Interviewer: The target is a PilZ domain-containing protein from Pseudomonas: MTDRARLNYLNDTLFGPIAKTIDCDVLITSITPDAFQVQVLSPVPDDLHKAHSLTIILSSGERLNGTVAHVRRLENADLEFQIDI

The starting nanobody, numbered sequentially along its chain, is: EVKLVESGGGLVQPGGSLRLSCAASGGIGRVLIMGWYRQTPGKQRDLVADINRLGNIDYGDSVKGRFTISRDNTKNTVYLQMNSLKPEDTAVYYCARAVLRRVGGGLEPVTYWGQGTQVTVSS

Predicted structure:
């Protein structure tokens, strides 16, 4: 079940971190006390795959945030993130 | 403190190849991103290639398909394989890395740059 969310992400660069905010559709595919997995539906910004941390504000107002442990691009161009809380 | 040493530059004919190396020593820290930039006189540094801690790689448009960045974490070294070199690739090539270091009460990114190595592509 997808949700319309606000996504804040932080990218490392050789000139320091850059913070960005987008609205996107997300699917939370698993959640535990220490981690969650989220699929961000395309289209996505070209630099989202570089993010080292994400904060997701769901339509309910619930916040999920953490450090990116793993990211991969799916066949449909969505990004799947594994996030450590 | 991190020290970066580039090697592998030189003079090569068009169509040739070079491999640049960048070895890091000292307090390495937690590496966030590393890569290569190049600069011709009177111009700003241009991205050649970078690789982040997750293994994601970006290339500058003019080198995509010809250059390959790689790393050897056991040697704290990043490489740039440059194939099919053109005269417009002539520049000083700098390696760089951003590391997460403890500064006062928190962790902050600090970027280190090498001194540069000259690559000249000319007949």
């Amino acid at each position: 079940m997808t949700d319309r969310a606000r996504l804040n992400y932080l990218n490392d660069t050789l000139f320091g971190p850059i913070a960005k905010t987008i609205d996107c559709d997300v699917l939370i595919t698993s959640i535990t006390p220490d981690a969650f997995q989220v699929q961000v539906l395309s289209p996505v910004p070209d630099d989202l795959h570089k993010a080292h941390s994400l904060t997701i504000i769901l339509s309910s107002g619930e916040r999920l945030n953490g450090t990116v442990a793993h990211v991969r691009r799916l066949e449909n161009a969505d990004l799947e993130f594994q996030i450590d809380i | 403190e991190v020290k970066l040493v580039e090697s592998g530059g030189g003079l090569v004919q068009p169509g040739g190849s070079l491999r640049l190396s960048c070895a890091a020593s000292g307090g390495i820290g937690r590496v966030l991103i590393m890569g290569w930039y190049r600069q011709t006189p009177g111009k700003q540094r241009d991205l050649v290639a970078d690789i982040n801690r997750l293994g994601n790689i970006d290339y500058g448009d003019s080198v995509k398909g010809r250059f390959t960045i790689s790393r050897d974490n056991t040697k704290n070294t990043v490489y740039l394989q440059m194939n099919s070199l053109k005269p417009e690739d002539t520049a000083v090539y700098y390696c760089a890395r951003a590391v997460l270091r403890r500064v006062g009460g928190g962790l902050e990114p600090v970027t280190y740059w090498g001194q540069g190595t000259q690559v000249t592509v000319s007949s």

Designer: All structures here are computed, and each mutation's effect is inferred from those predictions rather than measured.

Interviewer: What happens with L32F and N56T in the nanobody?

Designer: The modelled interaction gets weaker. In the starting design, our reference, L32 in CDR1 rests against target D12, and N56 in CDR2 hydrogen-bonds to the backbone of target H49. The variant has no reliable placement on the target, so its new contacts are unknown.

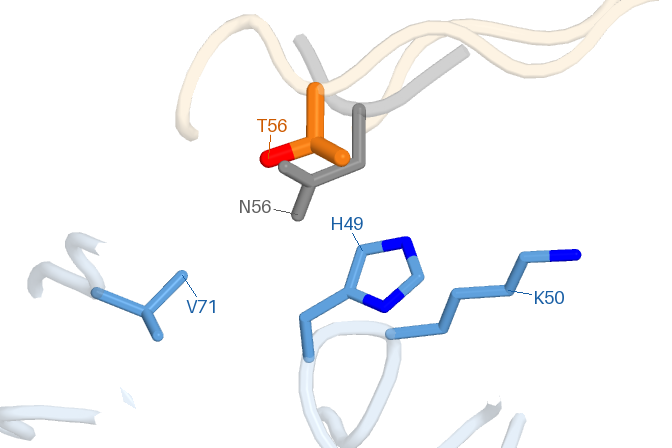
N56T near target H49, K50 and V71, with the old side chain gray, the new one orange and target residues blue. Each close-up shows one of several predicted models, with close polar atoms joined by dashes; the text counts only contacts that most of the models share.

Interviewer: How about L32F with M34V, N56I and T111I?

Designer: That is a predicted loss. Besides changing positions 32 and 56, it replaces M34, which grazes target L14, and CDR3's T111, which lies against L14 and hydrogen-bonds to its backbone. Losing threonine's hydroxyl might matter, but the pose is uncertain and no mutation is isolated.

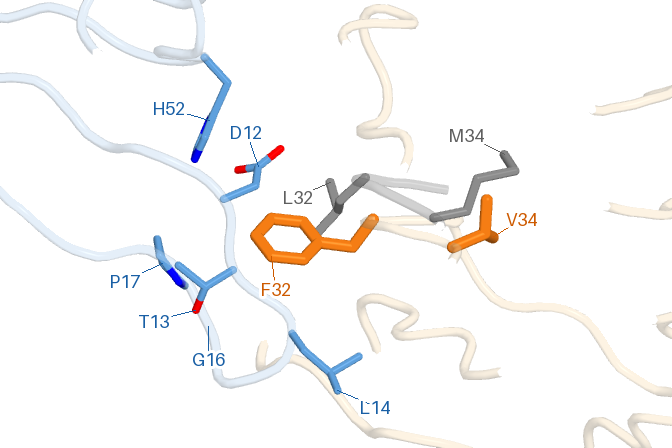
L32F and M34V with target D12, T13, L14, G16, P17 and H52.

Interviewer: And L32I together with L107P?

Designer: This variant is a poorer predicted binder. Isoleucine reshapes the side chain beside target D12, while proline constrains CDR3 at a position with no consistent target contact. Without a dependable pose, either could be responsible.

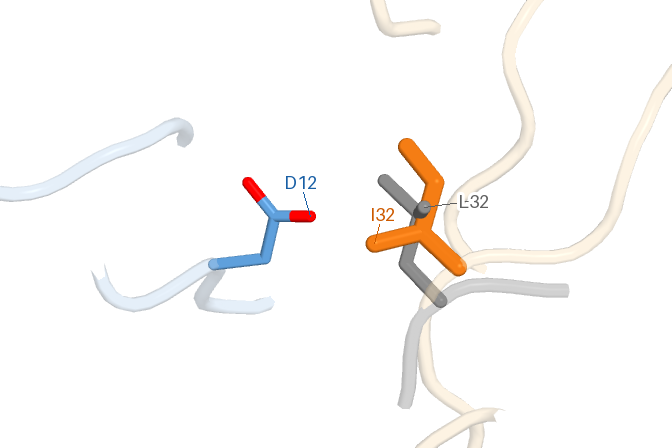
L32I beside target D12.

Interviewer: What does A96Y do alone?

Designer: It is predicted to be deleterious. A96, at the base of CDR3, touches target L14 in the reference. Tyrosine may be too bulky for that spot, though the prediction cannot say where the ring settles.

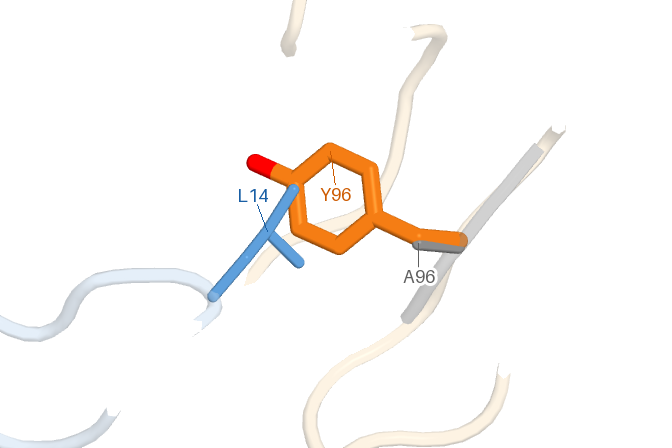
A96Y near target L14, overlaid on the reference pose.

Interviewer: Suppose N52Q, R53S, R97W and T111L come together?

Designer: The nanobody is predicted to bind more weakly. In the reference, N52 brushes target K50 and R97 brushes target L14, while R53 and T111 hydrogen-bond to the target backbone at V68 and L14. Those bonds may be disrupted, but no clear binding arrangement emerges to confirm it.

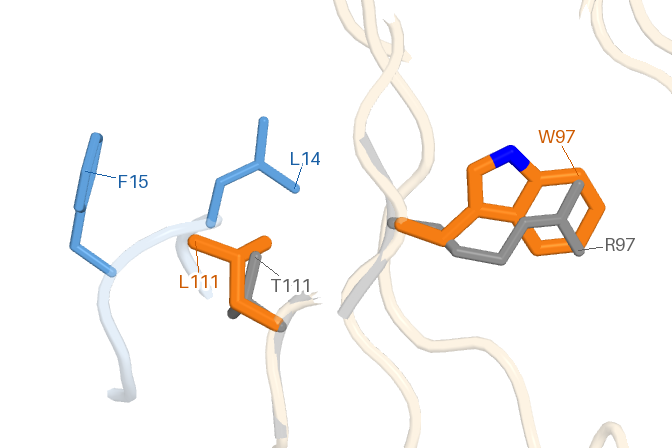
T111L and R97W near target L14 and F15, overlaid on the reference pose.

Interviewer: What about I33H?

Designer: It gives a predicted loss. I33 in CDR1 lies across target D12, T13 and L14. Histidine's contacts are unresolved, but a flat, polar ring plausibly fits that stretch less well than a branched hydrocarbon.

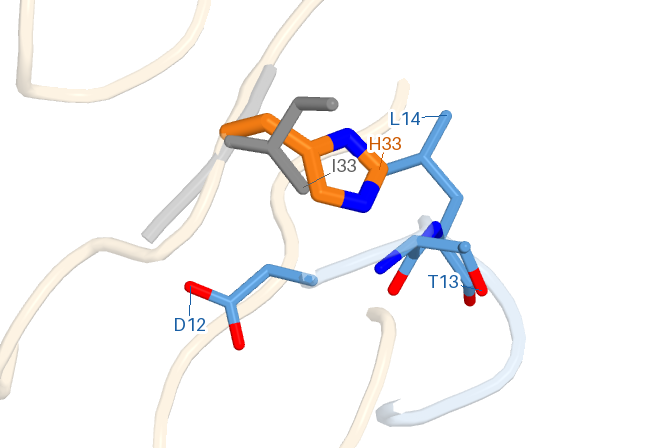
I33H with target D12, T13 and L14, overlaid on the reference pose.

Interviewer: How does L32I fare by itself?

Designer: The modelled interaction weakens, so this mutation costs something even without L107P. Leucine contacts target D12, whereas the isoleucine variant cannot be placed reliably. Branching closer to the backbone may be awkward here.

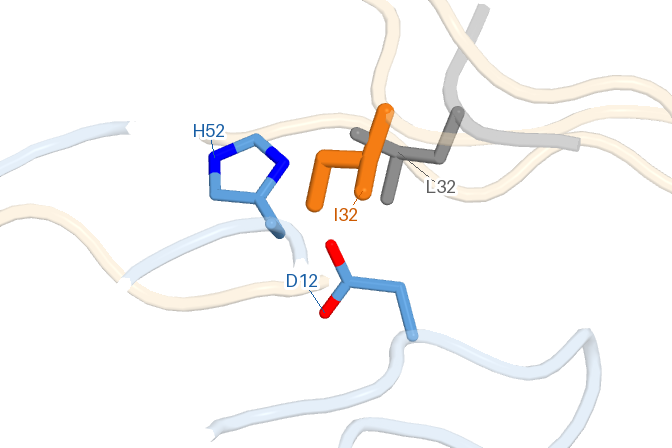
L32I with target D12 and H52.

Interviewer: What comes of D50E, R53S, L54S and R97L?

Designer: Together they are predicted to be deleterious. R53 and L54 in CDR2 both engage target V68, by a backbone hydrogen bond and by packing, respectively. D50 has no stable contact, and R97 only skims target L14. Two small serines might leave V68 poorly covered, although the new pose is too uncertain to tell.

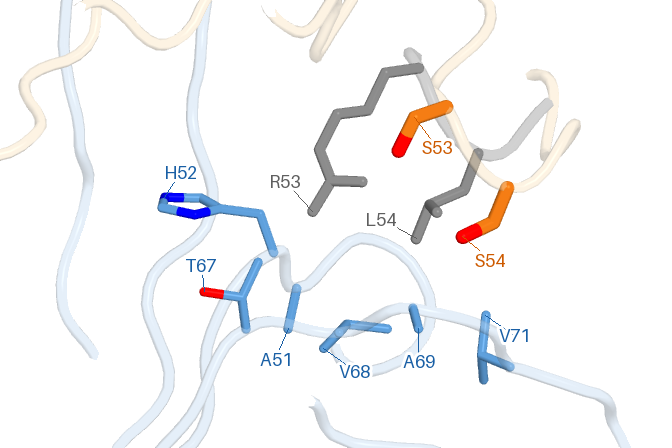
L54S and R53S with target A51, H52, T67, V68, A69 and V71.

Interviewer: And R53Y, N56Y, P109R and V110Y?

Designer: That set makes a poorer predicted binder. It changes two CDR2 residues that bond to the target backbone, along with CDR3's P109, which sits against target P17, and V110, which has no regular partner. With no trustworthy pose, the contacts don't identify a cause.

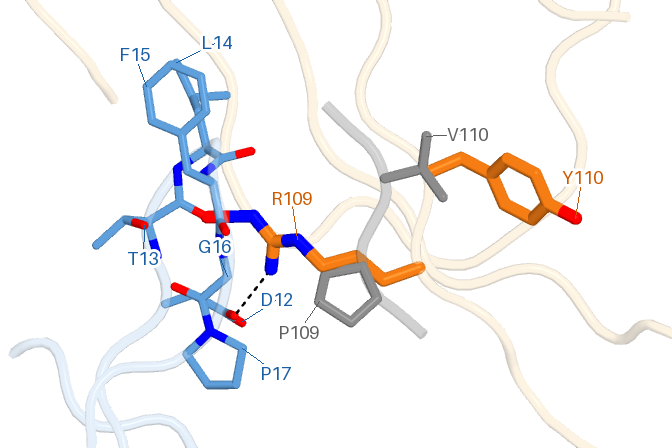
P109R and V110Y along target D12 through P17.

Interviewer: What is the effect of I33L, L54Q, N56L and A98D?

Designer: Binding is predicted to be weaker. The mutations alter the packing against target D12 to L14 and V68, replace the asparagine bonded to target H49, and put a charge where A98 lightly touches target T13 and L14. Any could contribute, and the new arrangement is unclear.

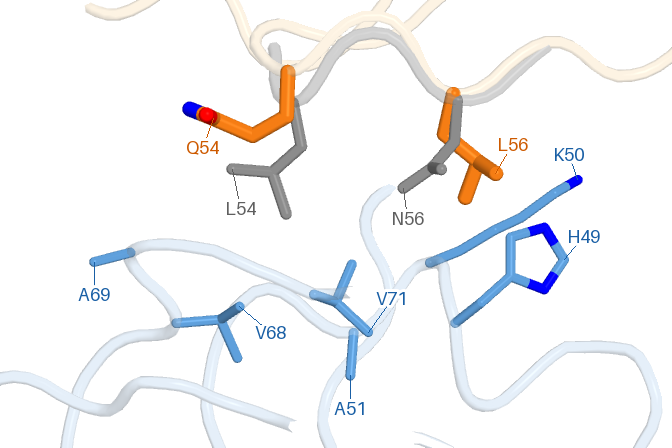
L54Q and N56L near target H49, K50 and V68, overlaid on the reference pose.

Interviewer: What does N56I do on its own?

Designer: It brings a large predicted gain and becomes the reference. Asparagine's bond to the backbone of target H49 gives way to isoleucine packing against H49 and K50, and nanobody R53 gains a hydrogen bond to target H52. A histidine ring and lysine's hydrocarbon stem both offer packing surface, which may suit isoleucine. The earlier variant containing N56I lost ground, so companion mutations can hide a benefit.

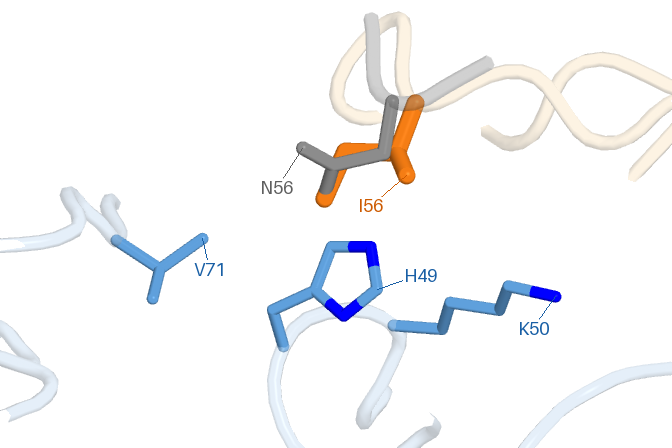
N56I with target H49, K50 and V71.

Interviewer: From there, what about R53S with the reversal I56N?

Designer: The modelled interaction gets much weaker, and the pose becomes unreliable. The variant gives up the isoleucine against target H49 and K50, and the arginine engaging target H52 and V68. Undoing N56I could explain much of this, so serine's own cost is unknown.

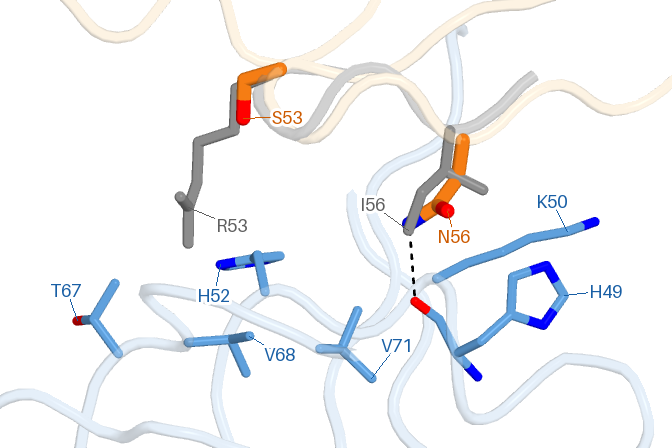
I56N and R53S with target H49, K50, H52, T67, V68 and V71.

Interviewer: And keeping I56 while adding D50E and R53Y?

Designer: That is a large predicted loss. D50 has no lasting target contact, but R53 lies against target H52 and hydrogen-bonds to its side chain, as well as to the backbone of H52 and V68. Disturbing that network is one possible cause, but the new contacts are unresolved and the two effects cannot be separated.

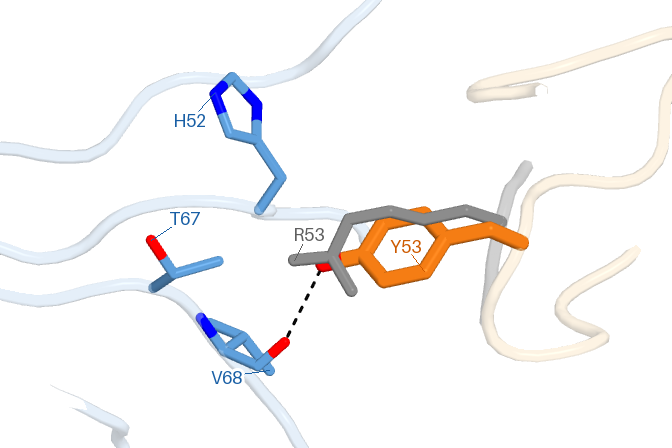
R53Y near target H52, T67 and V68.

Interviewer: How do L32S, D50E, L100Y and P109R fare?

Designer: This variant is predicted to bind more tightly, and all four mutations enter the reference. S32 hydrogen-bonds to target D12, where leucine only packed. E50, longer than aspartate, reaches target T13 and L14 and bonds to the L14 backbone. Y100 in CDR3 meets target H52, where leucine had no steady partner. R109 keeps proline's contact with target P17 and adds packing on G16, a bond to the T13 backbone and a salt bridge with D12.

Elsewhere, framework R45 gains contact with target F15, while target L14 loses its packing with nanobody Y37 and A96 and its backbone bond with T111. Giving the acidic D12 polar partners plausibly helps, but the credit belongs to the group.

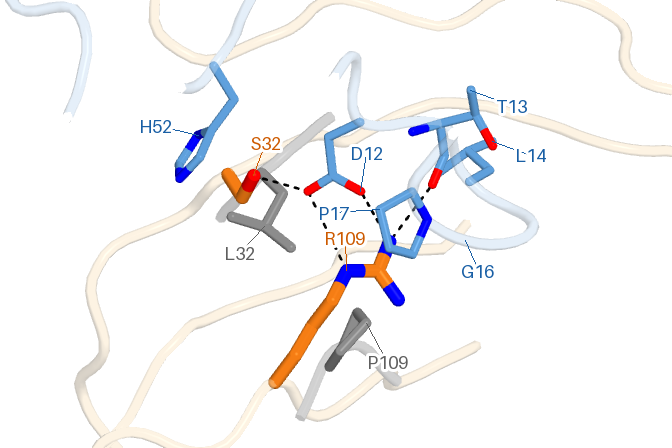
P109R and L32S with target D12, T13, L14, G16, P17 and H52.

Interviewer: What follows from N52S and V99G?

Designer: The result is a far poorer predicted binder. In the current reference, N52 in CDR2 hydrogen-bonds to the backbone of target K50, while V99 makes no consistent contact. Serine may fall short of that bond, or glycine may loosen CDR3. There is no dependable pose to decide between them.

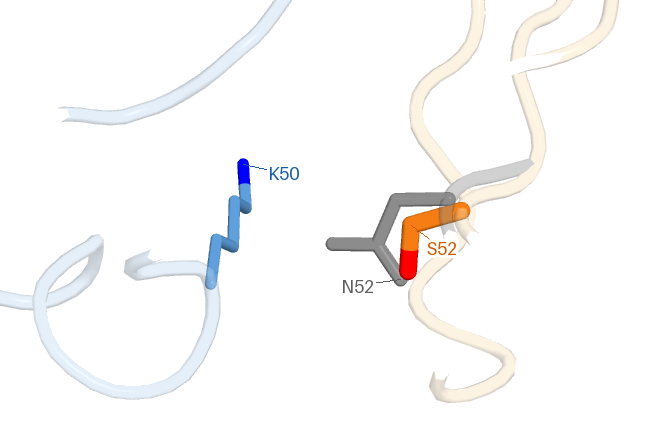
N52S beside target K50, overlaid on the reference pose.

Interviewer: What about S32I with E50D?

Designer: The pair is predicted to be strongly deleterious. I32 touches target D12 without serine's hydrogen bond, and D50 loses glutamate's hold on target T13 and L14. Nanobody Y37 and A96 regain target L14, and W113 regains target F15, but R53 loses its bonds and packing with target H52. This suggests that the hydroxyl at 32, the longer reach at 50, or both help seat the wider interface.

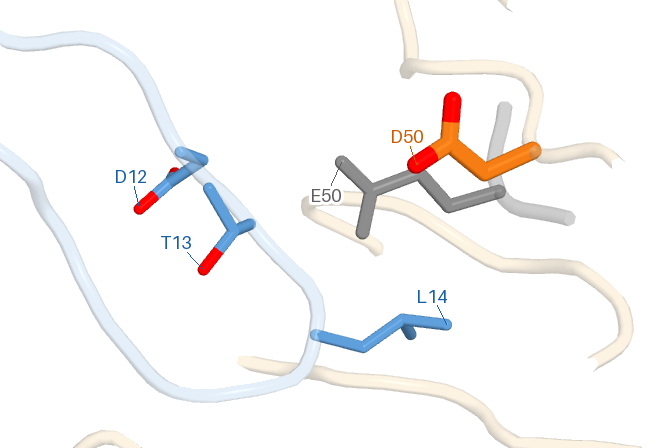
E50D with target D12, T13 and L14.

Interviewer: And M34Q with R53Y?

Designer: The modelled interaction gets stronger, making this the reference. Q34 in CDR1 only grazes target L14, as methionine does. Y53 keeps the packing on target H52 and the backbone bonds to H52 and V68, but loses the bond to the H52 side chain. These contacts don't explain the gain. R53Y and D50E, a predicted loss together earlier, now coexist, so the surrounding sequence appears to matter.

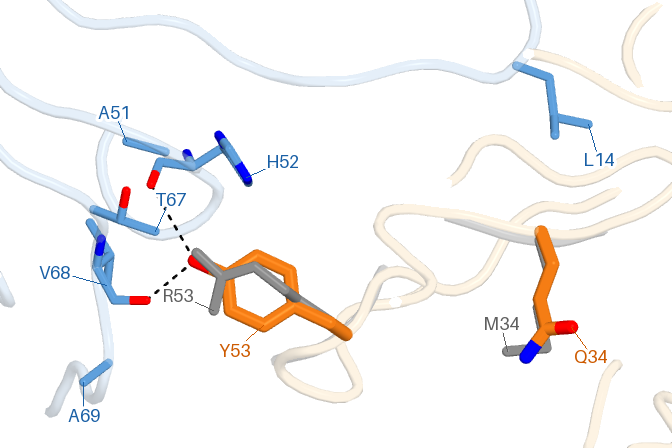
R53Y and M34Q with target L14, A51, H52, T67, V68 and A69.

Interviewer: What happens with Q34I, E50M, Y53L and R109H?

Designer: The nanobody is predicted to bind much more weakly, with no settled pose. Q34 has little contact to lose, but E50, Y53 and R109 all bond to the target backbone. Methionine and leucine lack the old polar groups, and histidine, shorter and mostly uncharged, is unlikely to keep the salt bridge with target D12. Their separate costs are unknown.

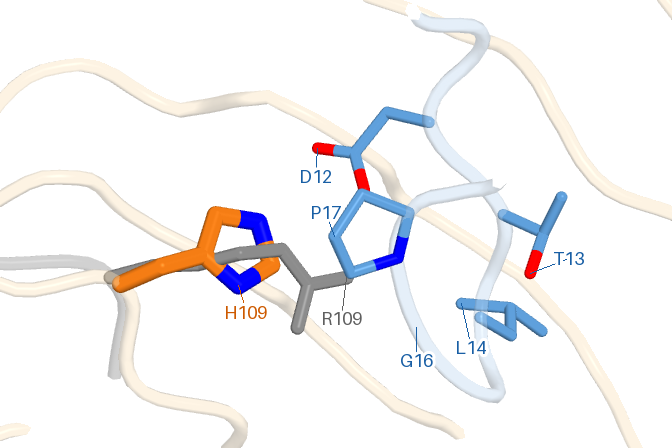
R109H near target D12, T13, L14, G16 and P17, overlaid on the reference pose.

Interviewer: Which design comes out best overall?

Designer: The one carrying L32S, M34Q, D50E, R53Y, N56I, L100Y and P109R. It is a far better predicted binder than the start, and its interface is modelled with moderate confidence.

Its sequence is: EVKLVESGGGLVQPGGSLRLSCAASGGIGRVSIQGWYRQTPGKQRDLVAEINYLGIIDYGDSVKGRFTISRDNTKNTVYLQMNSLKPEDTAVYYCARAVYRRVGGGLERVTYWGQGTQVTVSS

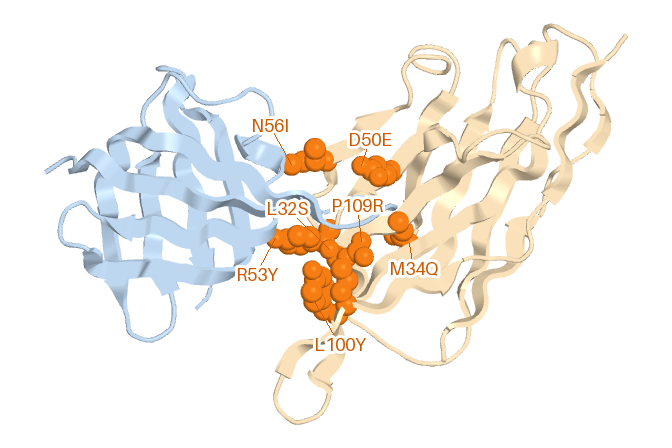
The whole final complex, with the target pale blue, the nanobody pale orange and side chains that differ from the start as orange spheres.

Interviewer: So what does this target want from a binder?

Designer: The predictions favor engaging two patches. Along target D12 to P17, they favor a small hydrogen-bonding serine at binder position 32 and a positive arginine at 109 for D12, plus a glutamate at 50 long enough to reach the L14 backbone. Those choices are supported as a group. Binder I33 supplies aliphatic packing, while framework Y37, R45 and L47 gather around target F15.

At target H49 to H52 and V68, the clearest preference is isoleucine at binder position 56. Beside it, D58 pairs its negative charge with target K50, hydrophobic L54 covers V68, and a large side chain capable of hydrogen bonding at 53, here tyrosine, lies against H52.

The predictions disfavor isoleucine at 32, histidine at 33 and tyrosine at 96, each deleterious alone in the starting design. More tentatively, they argue against shrinking 52, 53 or 54 to serine, or giving up the polar reach of E50 and R109, since those losses come only from combined mutations.